The target is a thiamine-binding protein domain-containing protein from saccharomyceta: MVCTLPCLADVCVIPIGTGSASVSDEVTLVTRLAQQSPLHTVLHSAGTTIEGPWNEVMELIGQFHEALHKSGVVRIQSDIRVGTRTDKSQSPEDKVNIVKKKLAQAQNE

The starting antibody Fv, with heavy and light chains each numbered sequentially: VH: EVQLVQSGAEVKKPGSSVKVSCKASGGTLNNDAVSWVRQAPGQGLEWMGGIVFIVAVTNYAQKFQGRVTITADESTSTAYMELSSLRSEDTAVYYCARLDTLFNAFASWGQGTLVTVSS VL: NFMLTQPHSVSESPGKTVTISCTRSSGEGVLYFVYWYQQRPGSAPTTVIYRNDERLSGVPDRFSGSIDSSSNSASLTISGLKTEDEADYYCQSSIFKLSSRVFGGGTKLTVL

Here is the predicted structure of the unmutated complex.
């Protein structure tokens, strides 16, 4: 059975043993895959936030690993935080926008 | 606001090719993707393919694979769509549309380019 | 691949409410990210709803979107119908595996 539960994942893909402190090639590859994806993705300094059905989100994360391995990265670790909720939908931007709105309201009080 | 201006209408013979341009003005496409969507007379919208500008990566609808080529010129903020081996059923208005990465939606549409394929 | 099915036409009187459906054909996967476009005669389409239920800036709040995962369908609802709402409406979603986009067949809305 395929899990299609809506989720929001925050992913940090960590290539291991590349021999370089620069990650520009690895970030470019992940960014390319995220930009080609129909899922809602936001690249940020600590990784990538992905919104979509569980099975597709996890498949996209797997594609990050697969592409990096094909490019020559031998070992990869990912830190993944996944949240789900059933009472409303939420996007990566919604979390930030909600905080900004609350901060503006507090300043007016 | 980014506006998309397309090249003018064209009349083509079956078996030939057409290349339609789509130029951004009032901004840049470097952070966006451009899709091409066509609409035959009296018909609905049909996605043909698209290009992610910054990395020049293309995706094509299966129906057009092998006949369509989408390219981008970053220096002029212009996307191109070339459709080969034209048939009469390729008569349509061809739209370019900017995919805004924040909304992941076609936020801006060109005015359309009528391509007529007739003997 | 999948298809998105919309009614060919709908009509309703000014001031009333209409709902336009968009149903994903059977198969593997779920309808998740749905977009709605309005196209008036002779004009390019414009975006009304993005990501299921978000209105693009400048779109009146009488336009709303929803999605129903159990029926694999989405809806565009227009309340307080005005004559300027008369247009063709298209839903659009994506095929994740192919990074492709699919439009519904379109719905002609007539405001009588």

Every structure and binding outcome described here is predicted, and none comes from measurement.

The first mutant is light V30W + light F96W. Per the model, binding moves sharply downward relative to the start, which remains the current lead. Light Val30 in CDR-L1 rests against target Thr4, while light Phe96 in CDR-L3 nestles among target Pro38, Leu39, Glu56, Glu59 and Leu60. With tryptophan at both sites, the antibody cannot be placed reliably. The indoles may be too large, although either could be responsible.

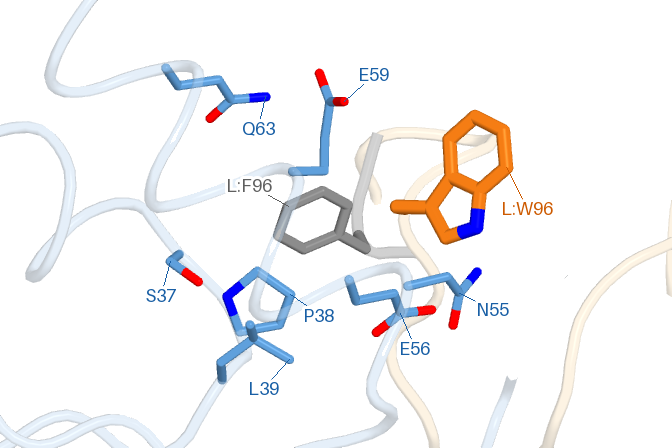
Light F96W is laid onto the earlier pose near target Pro38, Leu39, Glu56 and Glu59, with the old side chain gray, the new one orange and target residues blue. Dashes in these pictures mark polar contacts in a single prediction; the text follows the consensus of the predictions, so the two can differ.

Introducing light R51P + light S99V is predicted to lower binding greatly. Light Arg51 in CDR-L2 lies against target His40 and hydrogen bonds to it, whereas light Ser99 in CDR-L3 has no stable partner. No dependable complex emerges for the mutant. Proline is the likelier cause, since it removes the hydrogen-bonding side chain and constrains the loop backbone.

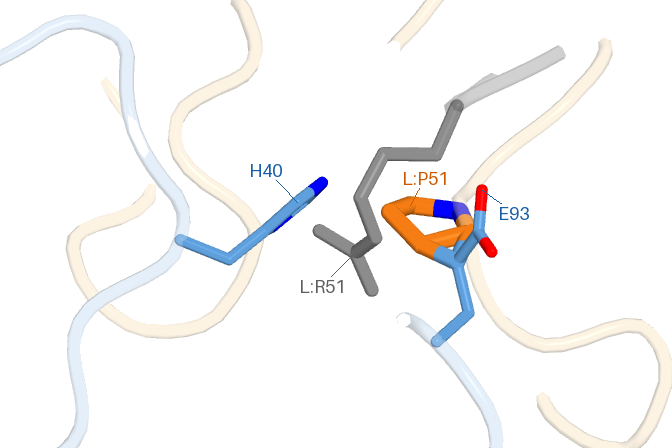
Light R51P is shown with target His40 and Glu93.

Per the model, light F33Y + light E54K severely impairs recognition of the target. Light Phe33 in CDR-L1 covers target Leu39, His40, Glu51 and Gly52, and light Glu54 in CDR-L2 sits near the like charge of target Asp94. Lysine should relieve that repulsion, so suspicion falls on the tyrosine hydroxyl, which may find neither room nor a partner. The mutant's placement is too uncertain to confirm this.

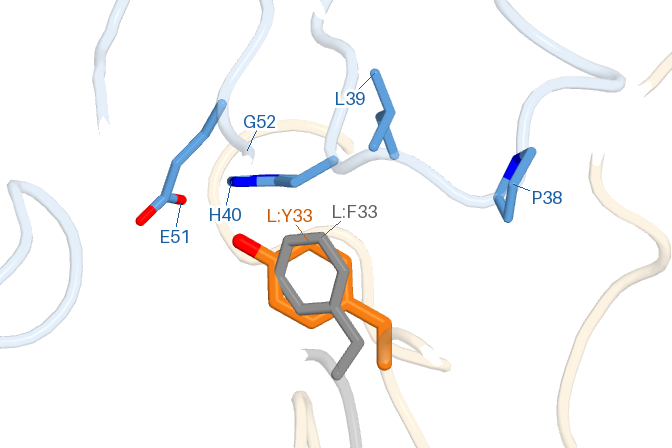
Light F33Y is shown with target Leu39, His40, Glu51 and Gly52.

Relative to the current lead, heavy V57H + heavy L102Q makes the antibody a better predicted binder, and both mutations are carried forward. Heavy Val57 in CDR-H2 packs against target Gln36, which histidine only grazes. Heavy Leu102 in CDR-H3 brushes target His40 and Glu93, while glutamine makes no lasting contact. These thinner contacts do not explain the gain, though a polar residue may better suit a position so loosely covered by the target.

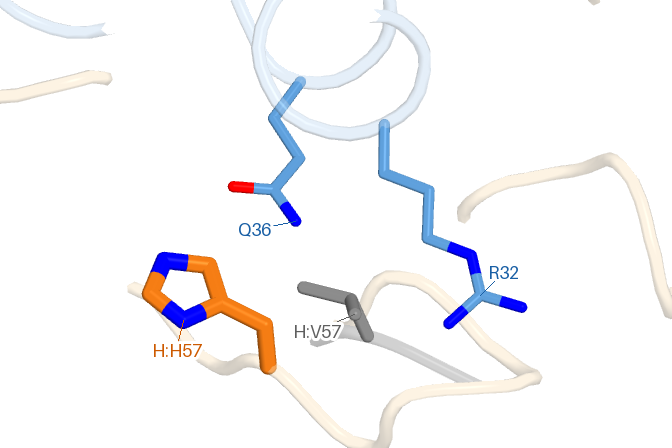
Heavy V57H is shown with target Arg32 and Gln36.

The light Y32M + light F96W mutant is expected to bind far less avidly than the current lead. Light Tyr32 in CDR-L1 spreads its ring over target Pro6, Glu51, Gly52 and Pro53 and hydrogen bonds to that glutamate. Methionine offers neither a flat face nor a hydroxyl, and tryptophan may again crowd the site of light Phe96. The model settles on no binding orientation.

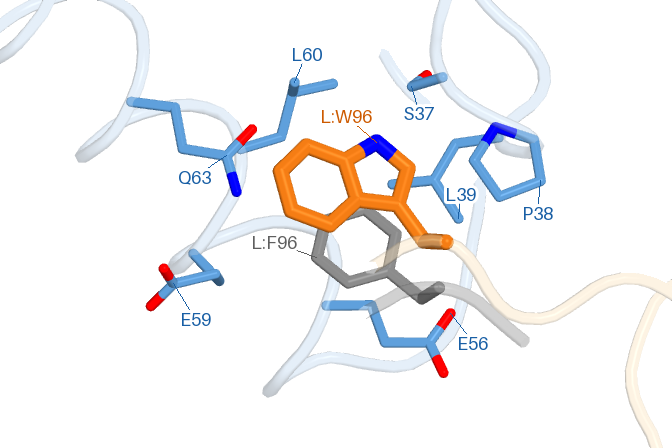
Light F96W is laid onto the earlier pose beside target Pro38, Leu39, Glu56, Glu59 and Leu60.

When introduced into the current lead, light Y32E + light F96Y strongly impairs modelled binding. No credible complex forms, so the explanation rests on the earlier geometry. Glutamate at light position 32 would face target Glu51 with a like charge in place of a hydrogen bond. Tyrosine at light position 96 would bring a hydroxyl into the partly nonpolar patch around target Pro38, Leu39 and Leu60.

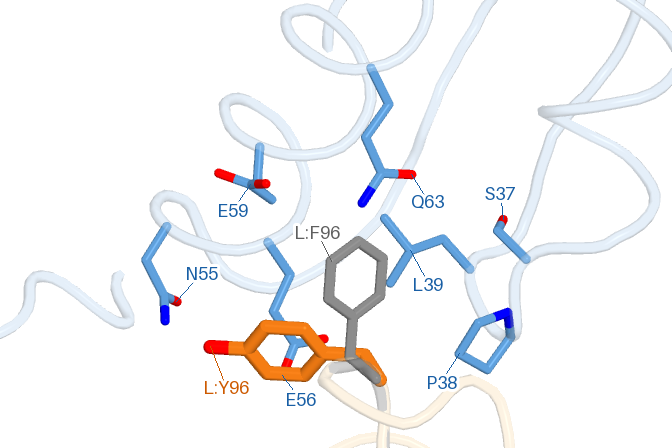
Light F96Y is laid onto the earlier pose beside target Pro38, Leu39, Glu56 and Glu59.

After light G29Y + light V30L, computed binding moves steeply downward. In the current lead, light Gly29 just reaches target Thr4, and light Val30 fits against target Thr4 and Pro53. The mutant has no well-defined position on the target. This stretch of CDR-L1 may lack space for larger residues, or it may need the backbone freedom of glycine.

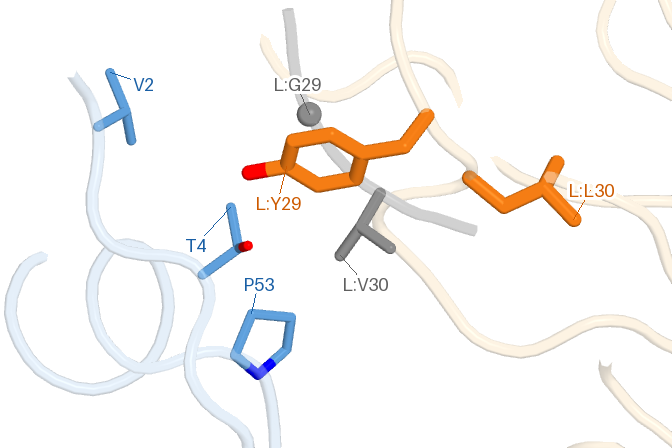
Light G29Y + light V30L is laid onto the earlier pose near target Val2, Thr4 and Pro53.

Introducing heavy N104W + light F33L is predicted to lower binding by a wide margin. Heavy Asn104 in CDR-H3 hydrogen bonds to the backbone of target Pro38, next to the surface covered by light Phe33. A bulky indole is unlikely to reproduce the geometry of the small amide, and leucine lacks the broad face of phenylalanine. Either loss could explain why the model finds no convincing arrangement.

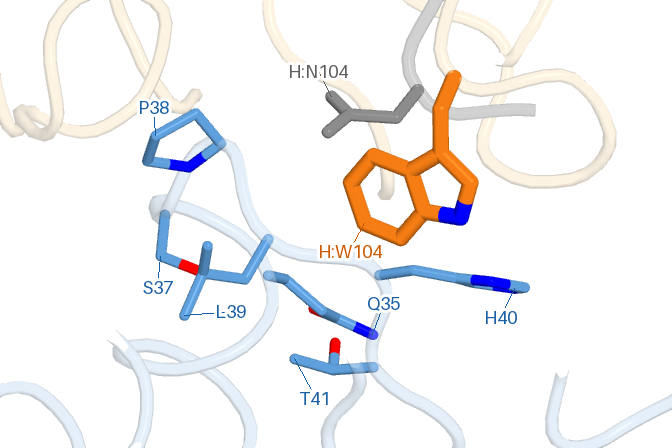
Heavy N104W is laid onto the earlier pose near target Gln35, Pro38, Leu39 and His40.

Per the model, heavy V55F + light S99K enhances recognition, and this mutant becomes the current lead. Heavy Phe55 in CDR-H2 leans on target Arg32, as valine did, and its ring plausibly offers the long arginine side chain more surface. Light Lys99 makes glancing contact with target Gln36 and Gln63, where serine had no steady partner. Both mutations extend the antibody's reach toward the target's helices, and their contributions cannot be separated.

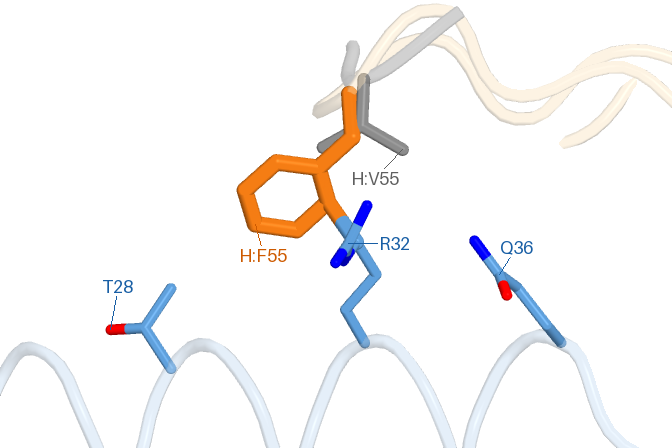
Heavy V55F is shown with target Thr28, Arg32 and Gln36.

Relative to the current lead, light V30L + light S94W makes the antibody a much poorer predicted binder. Light Ser94 in CDR-L3 already touches target Pro38, so tryptophan probably has little room. Leucine also lengthens light Val30, which abuts target Thr4 and Pro53. As with the other mutants that enlarge this valine, the complex cannot be modelled with confidence.

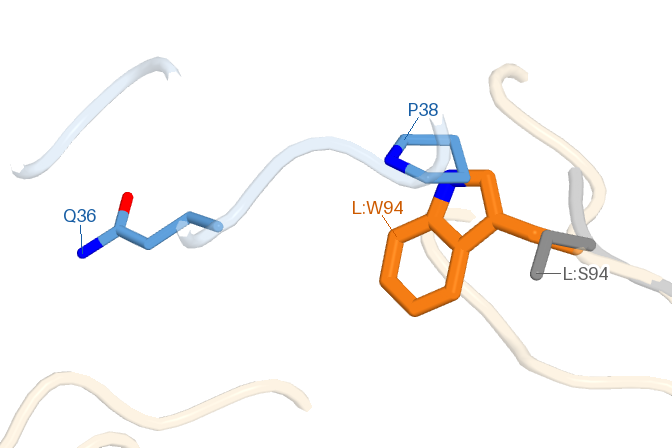
Light S94W is laid onto the earlier pose beside target Gln36 and Pro38.

The heavy V52H + light F33M mutant is expected to bind less avidly than the current lead. In CDR-H2, heavy Val52 contacts target Gln36, whereas histidine lies against target Gln35 and hydrogen bonds to it. Light Met33 retains target Glu51 but gives up the ring's contacts with target Leu39, His40 and Gly52. The antibody shifts, bringing heavy Phe55 onto target Gln35 and costing light Arg51 its packing against target His40. The new heavy-chain contacts apparently cannot offset the light-chain losses.

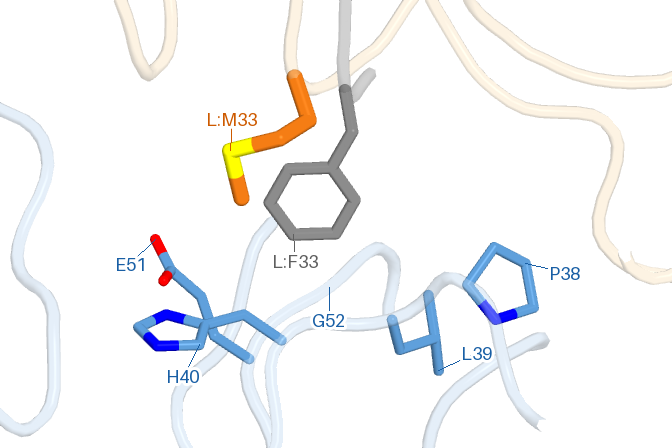
Light F33M is shown with target Leu39, His40, Glu51 and Gly52.

When introduced into the current lead, heavy H57V + light E54K improves predicted binding, and both mutations are kept. Heavy His57 by now rests on target Gln36, and the restored valine engages target Arg32 as well. Light Lys54 only skims target Ser91, but it removes the like-charge pairing with target Asp94. Elsewhere, heavy Val52 meets target Gln35, heavy Phe55 reaches target Thr31, and the heavy Thr58 backbone hydrogen bonds to target Gln36. Charge relief and closer seating of CDR-H2 may both contribute. The result also points to light F33Y as the problem in the earlier pairing with light E54K.

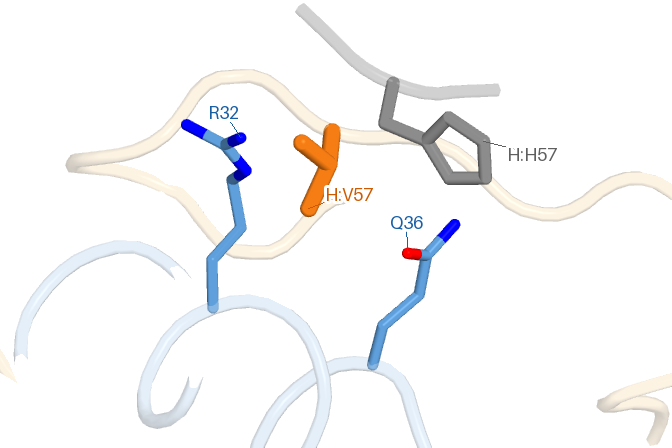
Heavy H57V is shown with target Arg32 and Gln36.

After heavy T58L + heavy N59S, modelled binding moves downward. Heavy Asn59 in CDR-H2 packs against target Gln36 and hydrogen bonds to both its backbone and side chain, alongside the backbone bond from heavy Thr58. Leucine and serine scarcely reach that glutamine. Heavy Phe55, Thr101 and Asn104 also lose their packing against target Thr31, Gln35 and His40, respectively, suggesting that this polar network steadies the wider heavy-chain interface.

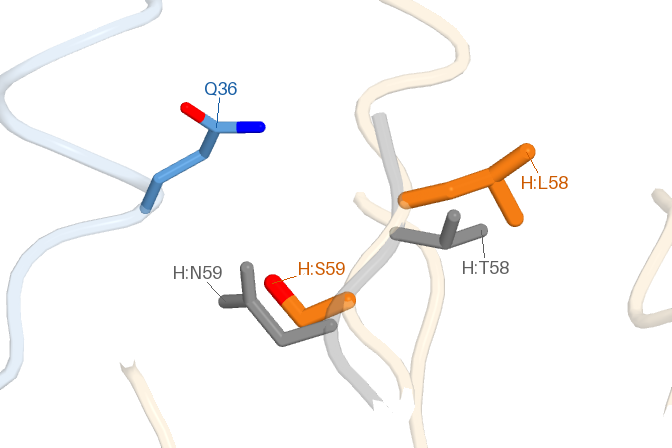
Heavy T58L + heavy N59S is shown with target Gln36.

Introducing heavy F55I + heavy F103P is predicted to lower binding. Heavy Phe55 spans target Thr28, Thr31 and Arg32 along a helix, and isoleucine keeps only the arginine. Heavy Phe103 in CDR-H3 makes marginal contact with target His40 and Glu93, which proline loses. The hydrogen bonds from heavy Thr58 and Asn59 to target Gln36 also disappear. Reduced helix coverage, a loop reshaped by proline, or both could be responsible.

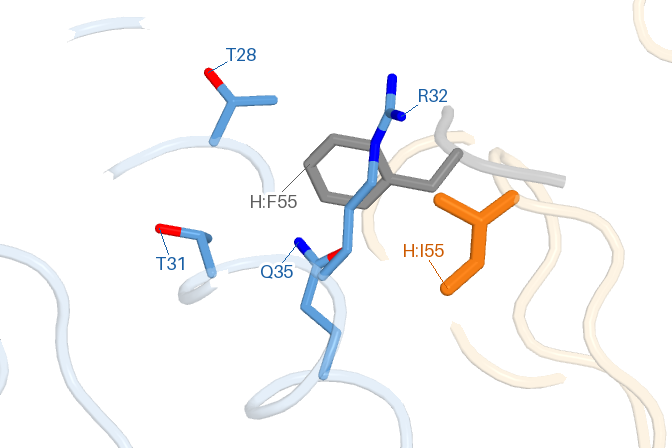
Heavy F55I is shown with target Thr28, Thr31, Arg32 and Gln35.

Per the model, heavy F55S + light Y32N greatly impairs recognition. Heavy Ser55 replaces the ring's packing with a backbone hydrogen bond to target Arg32 and a hydrogen bond to target Gln35. Light Asn32 keeps only target Pro53 from the tyrosine's footprint and loses the bond to target Glu51. The heavy-chain network at target Gln36 frays, and heavy Thr101 leaves target Gln35. Small polar residues appear to be poor substitutes for these rings, even when they form new hydrogen bonds.

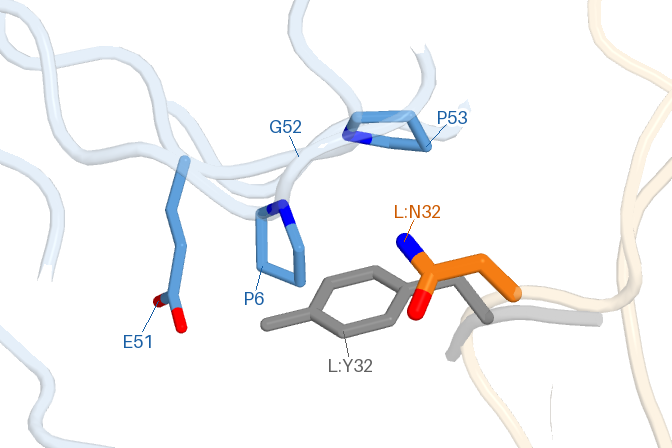
Light Y32N is shown with target Pro6, Glu51, Gly52 and Pro53.

Heavy V52H + heavy T101L makes the antibody a roughly equivalent predicted binder, and the current lead stands. Heavy His52 exchanges valine's packing against target Gln35 for a hydrogen bond, while heavy Leu101 in CDR-H3 touches that glutamine as threonine did. Heavy Asn104 gains a bond to the backbone of target Leu39, but heavy Phe55, Val57 and Thr58 lose contacts with target Thr31, Arg32 and Gln36, respectively. The changes seem to cancel. This tolerance of heavy V52H suggests that light F33M caused the decline when the two were paired.

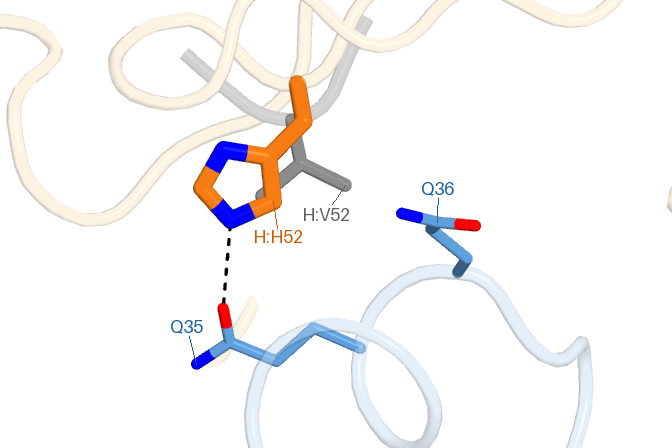
Heavy V52H is shown with target Gln35 and Gln36.

The heavy N59S + heavy T101K mutant is expected to bind less avidly than the current lead. Heavy Lys101 preserves the packing against target Gln35 and adds a hydrogen bond to its backbone, and heavy Phe55 also gains contact there. Heavy Ser59, however, loses the asparagine's hold on target Gln36 entirely. Both mutants containing this serine fare worse, plausibly because it is too short to replace the amide.

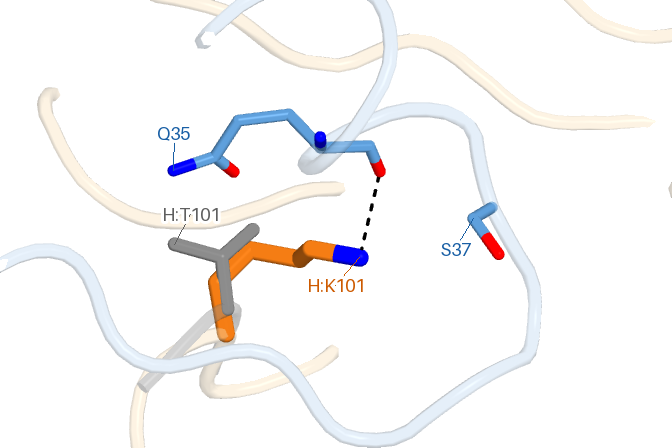
Heavy T101K is shown with target Gln35 and Ser37.

The best design overall is the lead established by heavy H57V + light E54K, which differs from the start by heavy V55F + heavy L102Q + light E54K + light S99K. It is predicted to bind far better than the start, with moderate confidence in the modelled interface.

Its sequence is: VH: EVQLVQSGAEVKKPGSSVKVSCKASGGTLNNDAVSWVRQAPGQGLEWMGGIVFIFAVTNYAQKFQGRVTITADESTSTAYMELSSLRSEDTAVYYCARLDTQFNAFASWGQGTLVTVSS VL: NFMLTQPHSVSESPGKTVTISCTRSSGEGVLYFVYWYQQRPGSAPTTVIYRNDKRLSGVPDRFSGSIDSSSNSASLTISGLKTEDEADYYCQSSIFKLKSRVFGGGTKLTVL

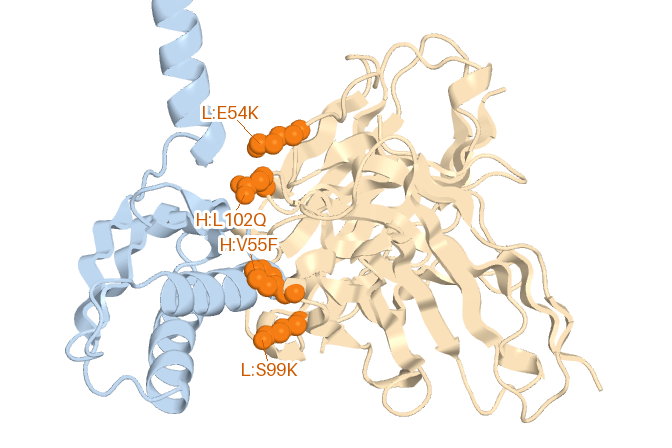
The final complex is shown with the target pale blue, the antibody pale orange and the side chains that differ from the start as orange spheres.

The predictions favor a binder that lays closely fitted aromatic rings on this target: light Tyr32 over target Pro6 and Glu51 to Pro53, light Phe33 at target Leu39 and His40, and light Phe96 between target Pro38 and the helix bearing target Leu60. Around them, they favor compact residues at light positions 29, 30 and 94, and heavy Asn104 bonded to the backbone of target Pro38. The nearby acidic surface appears to suit positive charge, with light Arg51 forming salt bridges to target Glu51 and Glu93 and light Lys54 avoiding repulsion from target Asp94.

Along the target helix from Thr28 to Gln36, the predictions favor an aromatic ring at heavy position 55 and the amide of heavy Asn59 on target Gln36, while heavy positions 52 and 101 seem more permissive. Because the mutations come in pairs, each preference remains an inference. Taken together, they argue against enlarging snug light-chain residues, replacing the interface rings, putting proline into the binding loops, and giving up broad packing or the network at target Gln36 for an isolated new hydrogen bond.